# Substitutions in a minibinder against a RimI-like enzyme

The target is the ribosomal protein S18 acetylase RimI-like enzyme from Hymenobacteraceae.

Target sequence: MLTIRKADLGDLKAVKTIDQLLFGADSYPLFVLRQFYDITGEYLLVAEAGGEVVGYMLSHLDRQNKKGWLLSLGVLPAHRGKRIGEKLMAAAMVSMETQSATELYLTVHPDNAAGISIYTRLGFKVQEEIPDYYLDGSPRLLMSKRIPF

Starting binder sequence: PTEEEKRLAEEIIRLLNRLRRLLREYVRRYKEKIGDEYNEEYLDISLAYHEIHDDALNMIKNNGGRETFERIKKKIEELEEEIEKAIREVDAL

The predicted pose of the binder on its target:
Amino acid sequence: MLTIRKADLGDLKAVKTIDQLLFGADSYPLFVLRQFYDITGEYLLVAEAGGEVVGYMLSHLDRQNKKGWLLSLGVLPAHRGKRIGEKLMAAAMVSMETQSATELYLTVHPDNAAGISIYTRLGFKVQEEIPDYYLDGSPRLLMSKRIPF
Amino acid sequence: PTEEEKRLAEEIIRLLNRLRRLLREYVRRYKEKIGDEYNEEYLDISLAYHEIHDDALNMIKNNGGRETFERIKKKIEELEEEIEKAIREVDAL
Repeated sequence: MLTIRKADLGDLKAVKTIDQLLFGADSYPLFVLRQFYDITGEYLLVAEAGGEVVGYMLSHLDRQNKKGWLLSLGVLPAHRGKRIGEKLMAAAMVSMETQSATELYLTVHPDNAAGISIYTRLGFKVQEEIPDYYLDGSPRLLMSKRIPF
Repeated sequence: PTEEEKRLAEEIIRLLNRLRRLLREYVRRYKEKIGDEYNEEYLDISLAYHEIHDDALNMIKNNGGRETFERIKKKIEELEEEIEKAIREVDAL
């Protein structure tokens, strides 16, 4: 049974574990995840299967500028192929689109063809490639979705 | 695009906006009654909405005709029925 829900404070260590497994040195420190938890409210989501956190979606709605940011998405490899990542994104996006967002943004590595495919199906378009997005030589595609259509 | 293609594109946008207004009502009621734990129906509605949105963008980009328009219109109407049912289920809680 899959449940997608707002993260609780007790979920953050599980989120950190998933983030670390998938992204290694590029993962967030736990204290940064706690700061996001406090700041972003309902836009830190977890996916739970069989009582275990198996995925997360970290996002944020900048209500003043009406811009939503999809910041990090992680799903345990053993749980891939079940559309969990897509469901996590869809839930966050519907919440942002129905509240105040006029545009959604994300960045993705140009070599991440699977991610780009998912984001395109969800309505994102490539806007720009930024060669040194994290100031470490790592390129990113900036993708966005306009709302309303 | 031809004049007909432009009119179909304008109409699909109008239908999407109608769908989005209904979706907004559902999300508001869902969050008020249930909160931020998203059941399978909510997730299915969310995914269907984004699929329809993508279909509509592609129709507009590719200057889609009557056949494509009618297919997307039918999807919109079917999802609206699902959302209306889902609202009633939320209201019954």

All structures and effects on binding described here are computed predictions, not laboratory measurements.

## 1. Leu23Ala/Asp54Leu

For binding to the target, Leu23Ala/Asp54Leu is predicted to be highly detrimental. In the starting binder, Leu23 of helix 1 rests against target Val94 and Thr98, while Asp54 of helix 2 grazes target Thr120 and Arg121. The candidate cannot be placed reliably on the target. Lost hydrophobic packing may be responsible, but the substitutions are not separated.

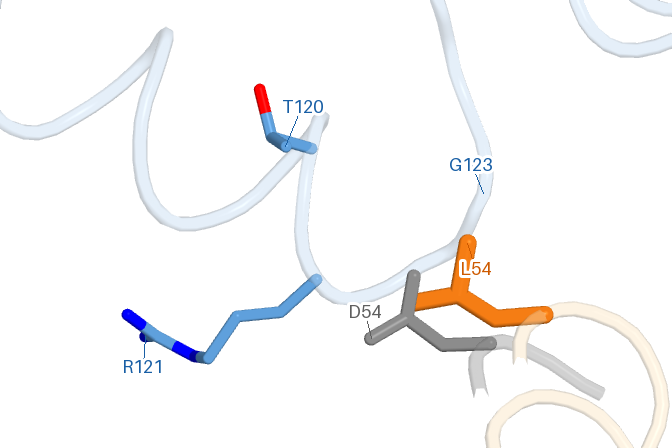
Asp54Leu near target Thr120, Arg121 and Gly123, with the old side chain gray, the new one orange and target residues blue. Here and below, any dashes link polar atoms that lie close in one sampled model; a bond that most other predictions lack is treated as absent in the text.

## 2. Tyr38Trp/Leu47Tyr

Variant Tyr38Trp/Leu47Tyr is predicted to be strongly affinity-lowering. Binder loop residue Tyr38 pairs its backbone with target Ile4 and contacts target Leu45 and Ala91; Leu47, in binder helix 2, lies against target Glu86, Lys87 and Ala90. With both enlarged, no dependable binding mode emerges, possibly because of crowding.

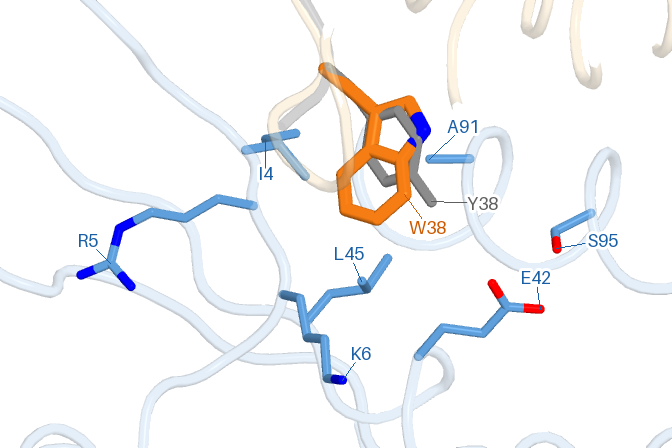
Tyr38Trp beside target Ile4, Leu45 and Ala91.

## 3. Tyr38Phe/Leu43Met

Following Tyr38Phe/Leu43Met, the binder is expected to bind much more weakly. Its residue 38 loses a hydroxyl, and a flexible methionine replaces the helix 2 leucine that meets target Ile4 and Lys87. The binder's placement becomes uncertain, which the original contacts do not explain. The starting design remains the running best.

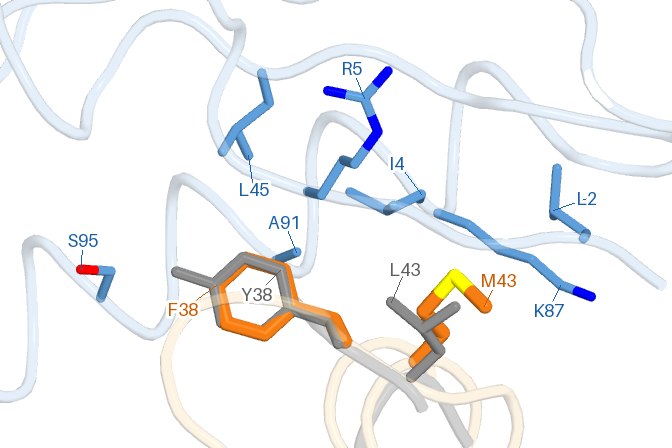
Tyr38Phe/Leu43Met near target Ile4, Leu45, Lys87 and Ala91.

## 4. His50Val/Lys61Asp

In the His50Val/Lys61Asp variant, the binder's modelled hold on the target is much stronger. In helix 2, Val50 keeps the histidine's contacts with target Ala90, Met93 and Leu122, gives up target Val94, and hydrogen-bonds to target Lys145 through its backbone. Further along, Asp61 forms a salt bridge with target Arg146, where the lysine had no lasting partner. Binder Arg20 also gains a salt bridge with target Glu97.

A nonpolar side chain in a nonpolar patch and a complementary charge could each contribute. The candidate becomes the running best.

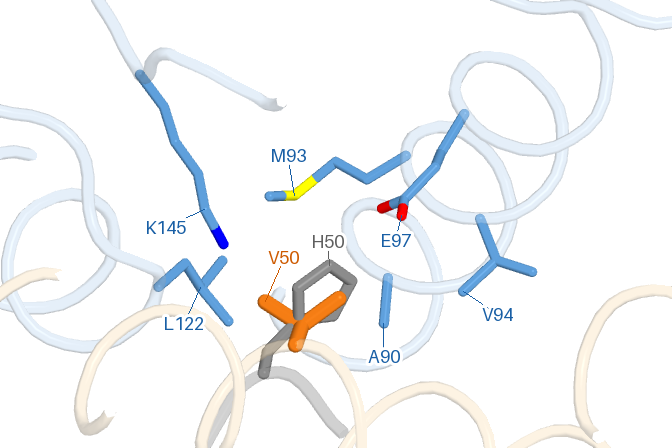
His50Val among target Ala90, Met93, Leu122 and Lys145.

## 5. Val50Tyr/Asp61Glu

The interface after Val50Tyr/Asp61Glu is predicted to be less stable. Binder Tyr50 reaches further than valine, hydrogen-bonding to target Glu97 and the backbone of target Met93 and Val94. Binder Glu61 loses the salt bridge to target Arg146 and only brushes target Lys125. The new hydrogen bonds apparently fail to offset the lost ion pair or the cost of accommodating a large ring.

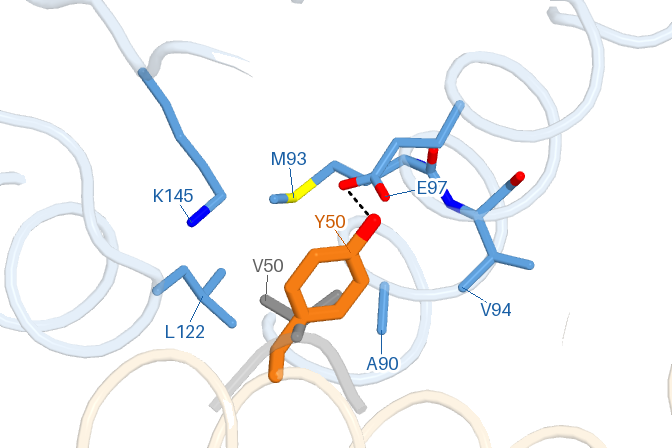
Val50Tyr with target Met93, Val94, Glu97 and Lys145.

## 6. Leu16Met/Tyr38Leu

With Leu16Met/Tyr38Leu in place, the binder is predicted to outbind the running best. Met16, in helix 1, contacts target Phe149 as leucine did. Binder Leu38 retains the backbone hydrogen bond and packing with target Ile4 but no longer reaches target Ala91, suggesting that this site needs no aromatic ring.

Elsewhere, binder Glu40 gains contact with target Leu2 and binder Arg20 with target Phe149, while binder Lys31 and Asp36 lose their bonds to target Glu42 and Lys6. Neither substitution can be credited alone, and both are carried forward.

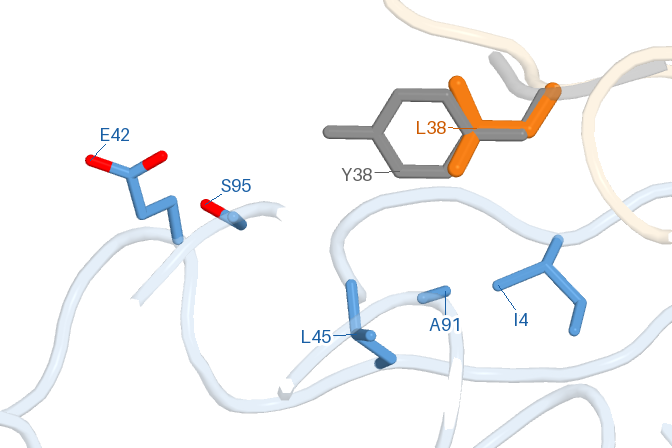
Tyr38Leu beside target Ile4, Leu45 and Ala91.

## 7. Ser46Ala/His53Ser

For binding to the target, Ser46Ala/His53Ser is computed to be detrimental. Both sit in helix 2, where Ala46 preserves the serine's contacts with target Ala90 and Val94. Binder His53 lies against target Lys145, Ile147 and Phe149 and hydrogen-bonds to the Ile147 backbone, whereas serine offers only a hydrogen bond to Lys145. Reduced coverage of the target's C-terminal segment is the likelier cause.

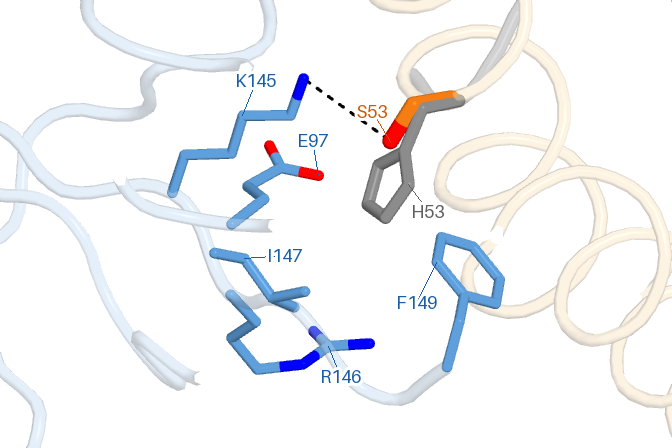
His53Ser near target Lys145, Ile147 and Phe149.

## 8. Arg20Leu/Leu47Val

Variant Arg20Leu/Leu47Val is modelled as roughly affinity-preserving. In helix 1, Leu20 trades the salt bridge with target Glu97 for packing against that residue and target Thr98. Binder Val47 touches target Lys87 in place of Arg83, Glu86 and Ala90. Gains and losses may balance, and the running best is retained.

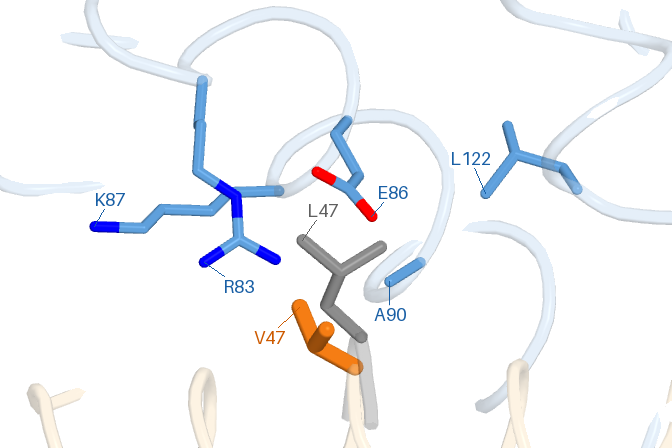
Leu47Val near target Arg83, Glu86, Lys87 and Ala90.

## 9. Leu43Phe/Tyr49Thr

Following Leu43Phe/Tyr49Thr, predicted binding is far weaker. Binder Phe43 still meets target Ile4 and Lys87 but loses target Leu2, as does binder Glu40. In helix 2, Thr49 contacts target Val94 and lacks the tyrosine's packing and hydrogen bond with target Glu97. Either a poorer fit at the target's N-terminus or the shorter reach of threonine could account for the drop.

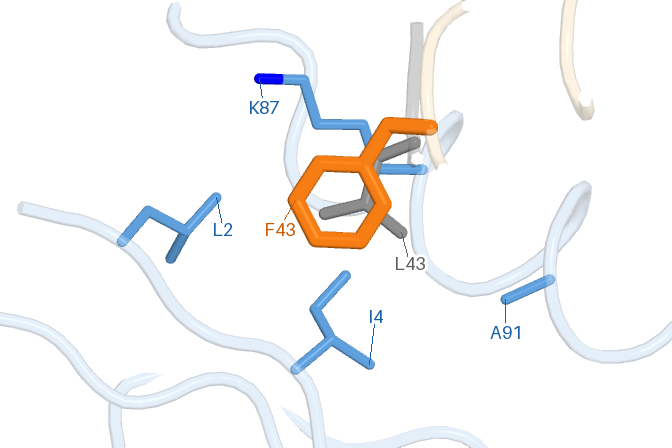
Leu43Phe with target Leu2, Ile4 and Lys87.

## 10. Glu37Arg/Glu40Asp

In the Glu37Arg/Glu40Asp variant, the binder's computed hold is essentially unchanged. Loop residue Arg37 turns a like-charge approach to target Glu48 into a salt bridge, but now sits beside the positive target Arg5. The shorter binder Asp40 loses the hydrogen bond to the backbone of target Leu2. These effects may cancel, and neither substitution is kept.

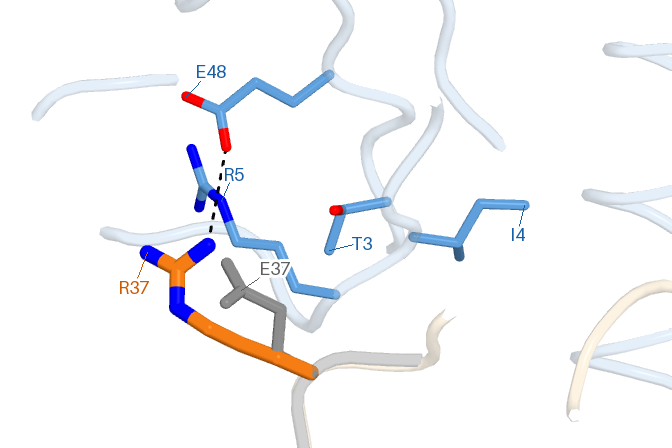
Glu37Arg near target Thr3, Arg5 and Glu48.

## 11. Leu47Phe/Glu51Arg

The modelled interface after Leu47Phe/Glu51Arg is less stable. Binder Phe47 keeps target Glu86 and Ala90 and exchanges target Arg83 for Leu122. One helical turn along, Arg51 hydrogen-bonds to the backbone of target Arg121, but forfeits the glutamate's salt bridge with target Arg83. That loss, or the ring's bulk, may outweigh relief of the repulsion from target Glu86.

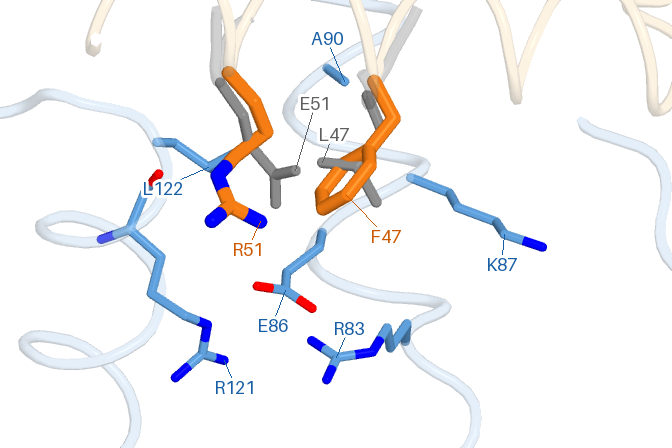
Leu47Phe/Glu51Arg among target Arg83, Glu86, Arg121 and Leu122.

## 12. Leu38Pro/His53Glu

With Leu38Pro/His53Glu in place, the binder is expected to underperform the running best by a wide margin. Pro38, which has no amide hydrogen, still touches target Ile4 but loses the backbone hydrogen bond. Binder Glu53 forms a salt bridge with target Lys145, yet lies near the negative target Glu97 and no longer engages target Ile147. Both changes are plausible liabilities.

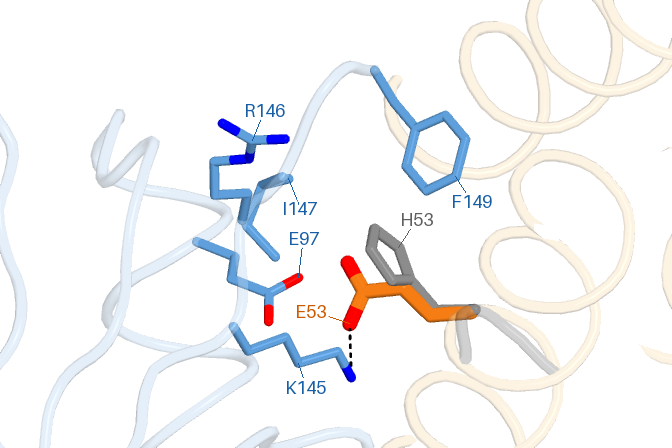
His53Glu near target Glu97, Lys145, Ile147 and Phe149.

## 13. Arg20Asn/Tyr49Asn

For binding to the target, Arg20Asn/Tyr49Asn is predicted to be detrimental. Binder Asn20 hydrogen-bonds to the backbone of target Phe149 and drops the salt bridge with target Glu97. Binder Asn49 keeps a hydrogen bond to that glutamate without the tyrosine's packing. Since candidate 8 tolerates losing Arg20, removal of the ring may matter more.

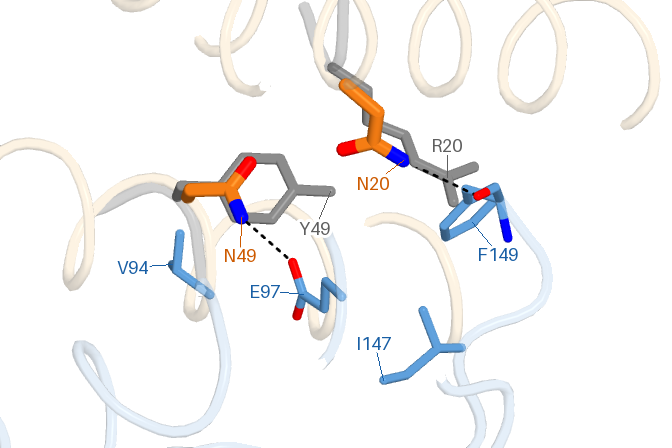
Arg20Asn/Tyr49Asn near target Val94, Glu97 and Phe149.

## 14. Asp44Glu/Leu57Met

Variant Asp44Glu/Leu57Met is computed to be approximately affinity-preserving. Both helix 2 positions keep their partners: residue 44 its salt bridge with target Lys87, and residue 57 its packing against target Arg146 and Phe149. These sites seem to accept a longer side chain of similar chemistry. The running best is unchanged.

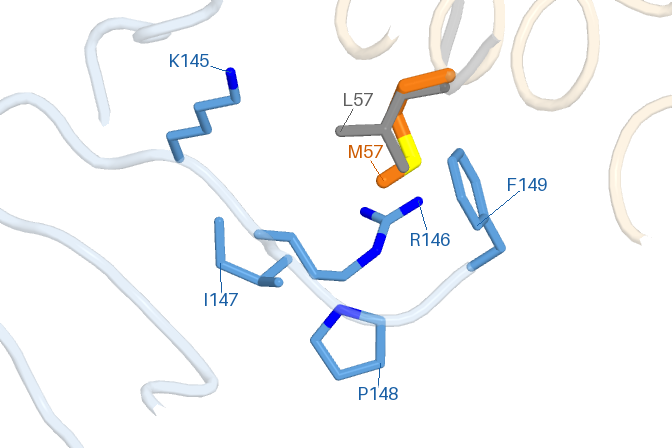
Leu57Met beside target Arg146 and Phe149.

## 15. Arg20Ala/Glu37Asn

Following Arg20Ala/Glu37Asn, the binder is predicted to bind about as strongly as before. Its Ala20 scarcely reaches target Glu97, and its uncharged Asn37 contacts target Arg5 instead of Thr3, with no repulsion from target Glu48. Together with candidate 8, this suggests that the Arg20 salt bridge is dispensable. Neither substitution is adopted.

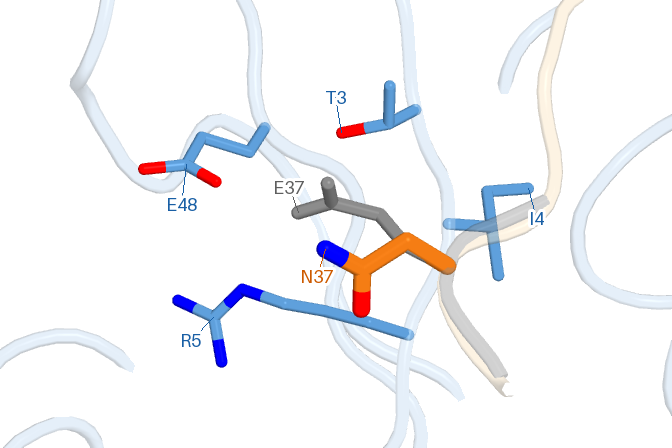
Glu37Asn near target Thr3, Arg5 and Glu48.

## 16. His53Tyr/Asp54Leu

In the His53Tyr/Asp54Leu variant, the binder's predicted hold is much weaker. Tyr53 hydrogen-bonds to the backbone of target Arg146 instead of Ile147, and Leu54 only skims target Gly123, against which the aspartate sat. Binder Ile13 and Arg20 lose target Phe149, and binder Val50 loses target Leu122. The larger ring may displace the target's tail, although Asp54Leu, also present in candidate 1, is equally suspect.

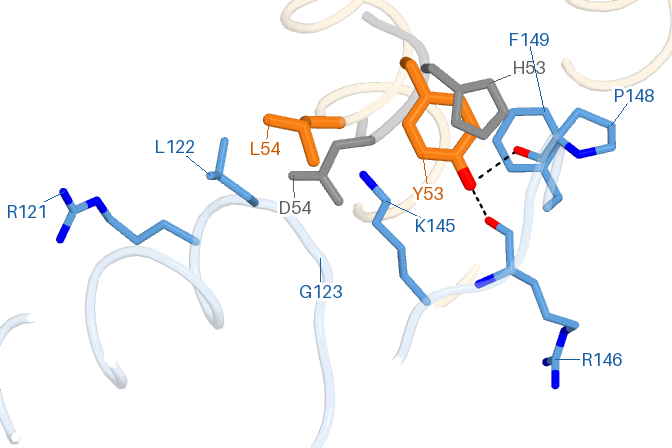
His53Tyr/Asp54Leu among target Gly123, Lys145, Arg146 and Phe149.

## 17. Ser46Ala/Leu57Met

The interface after Ser46Ala/Leu57Met is modelled as about as stable as before, and the running best stands. Binder Ala46 retains target Ala90 and Val94, and binder Met57 retains target Arg146 and Phe149. The tolerance of alanine here points further to His53Ser as the liability in candidate 7.

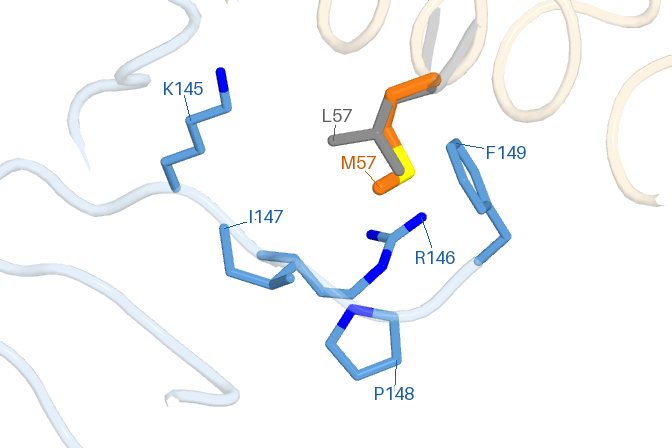
Leu57Met with target Arg146, Pro148 and Phe149.

## 18. Leu47Ile/Ala56Lys

With Leu47Ile/Ala56Lys in place, predicted binding falls far below that of the running best. Binder Ile47 keeps target Glu86 but exchanges Arg83 and Ala90 for Lys87. In helix 2, Lys56 loses the alanine's contact with target Phe149, and binder Ile13 and Met16 also part from that residue. A long, charged side chain may disrupt the nonpolar cradle around the ring, though a contribution from Ile47 cannot be excluded.

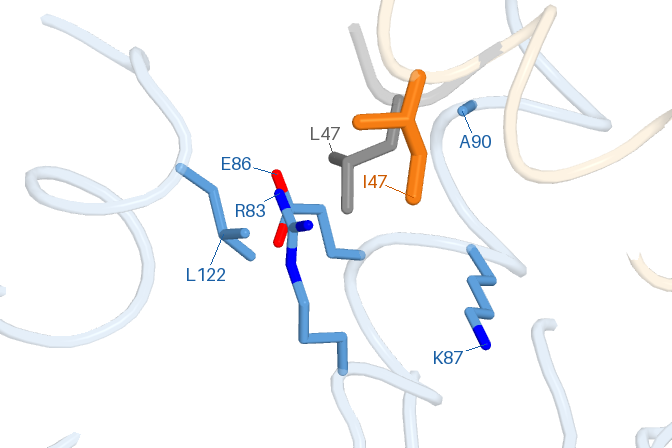
Leu47Ile near target Arg83, Glu86, Lys87 and Ala90.

## Final design and target preferences

The best design overall is candidate 6, which carries Leu16Met/Tyr38Leu/His50Val/Lys61Asp. It is predicted to bind far better than the starting design, with a confidently modelled interface.

Final binder sequence: PTEEEKRLAEEIIRLMNRLRRLLREYVRRYKEKIGDELNEEYLDISLAYVEIHDDALNMIDNNGGRETFERIKKKIEELEEEIEKAIREVDAL

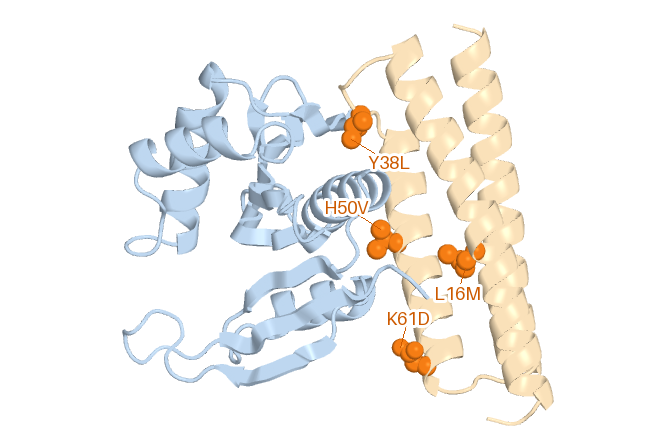
The final complex, with the target pale blue, the binder pale orange and side chains that differ from the start as orange spheres.

Because substitutions come in pairs, preferences at single positions are inferences. The predictions favor compact side chains against the target's helical surface: binder Val50 at target Ala90, Met93 and Leu122, serine or alanine at binder position 46, and leucine at 43 and 47. They also favor a nonpolar enclosure for target Phe149, built from binder Ile13, Met16, Ala56, Ile60 and leucine or methionine at 57. Beside it, binder His53 bonds to the backbone of target Ile147. At the other end, binder Leu38 supplies aliphatic packing and backbone pairing with target Ile4.

Among polar contacts, the favored design pairs binder Asp61 with target Arg146, binder Glu51 with target Arg83, an acid at binder position 44 with target Lys87, and binder Tyr49 with target Glu97. Binder positions 20 and 37 appear comparatively permissive.

In the binder, the predictions disfavor variants with aromatic rings at 43, 47 or 50, proline at 38, leucine at 54 or lysine at 56, and those that shorten Tyr49 or replace His53.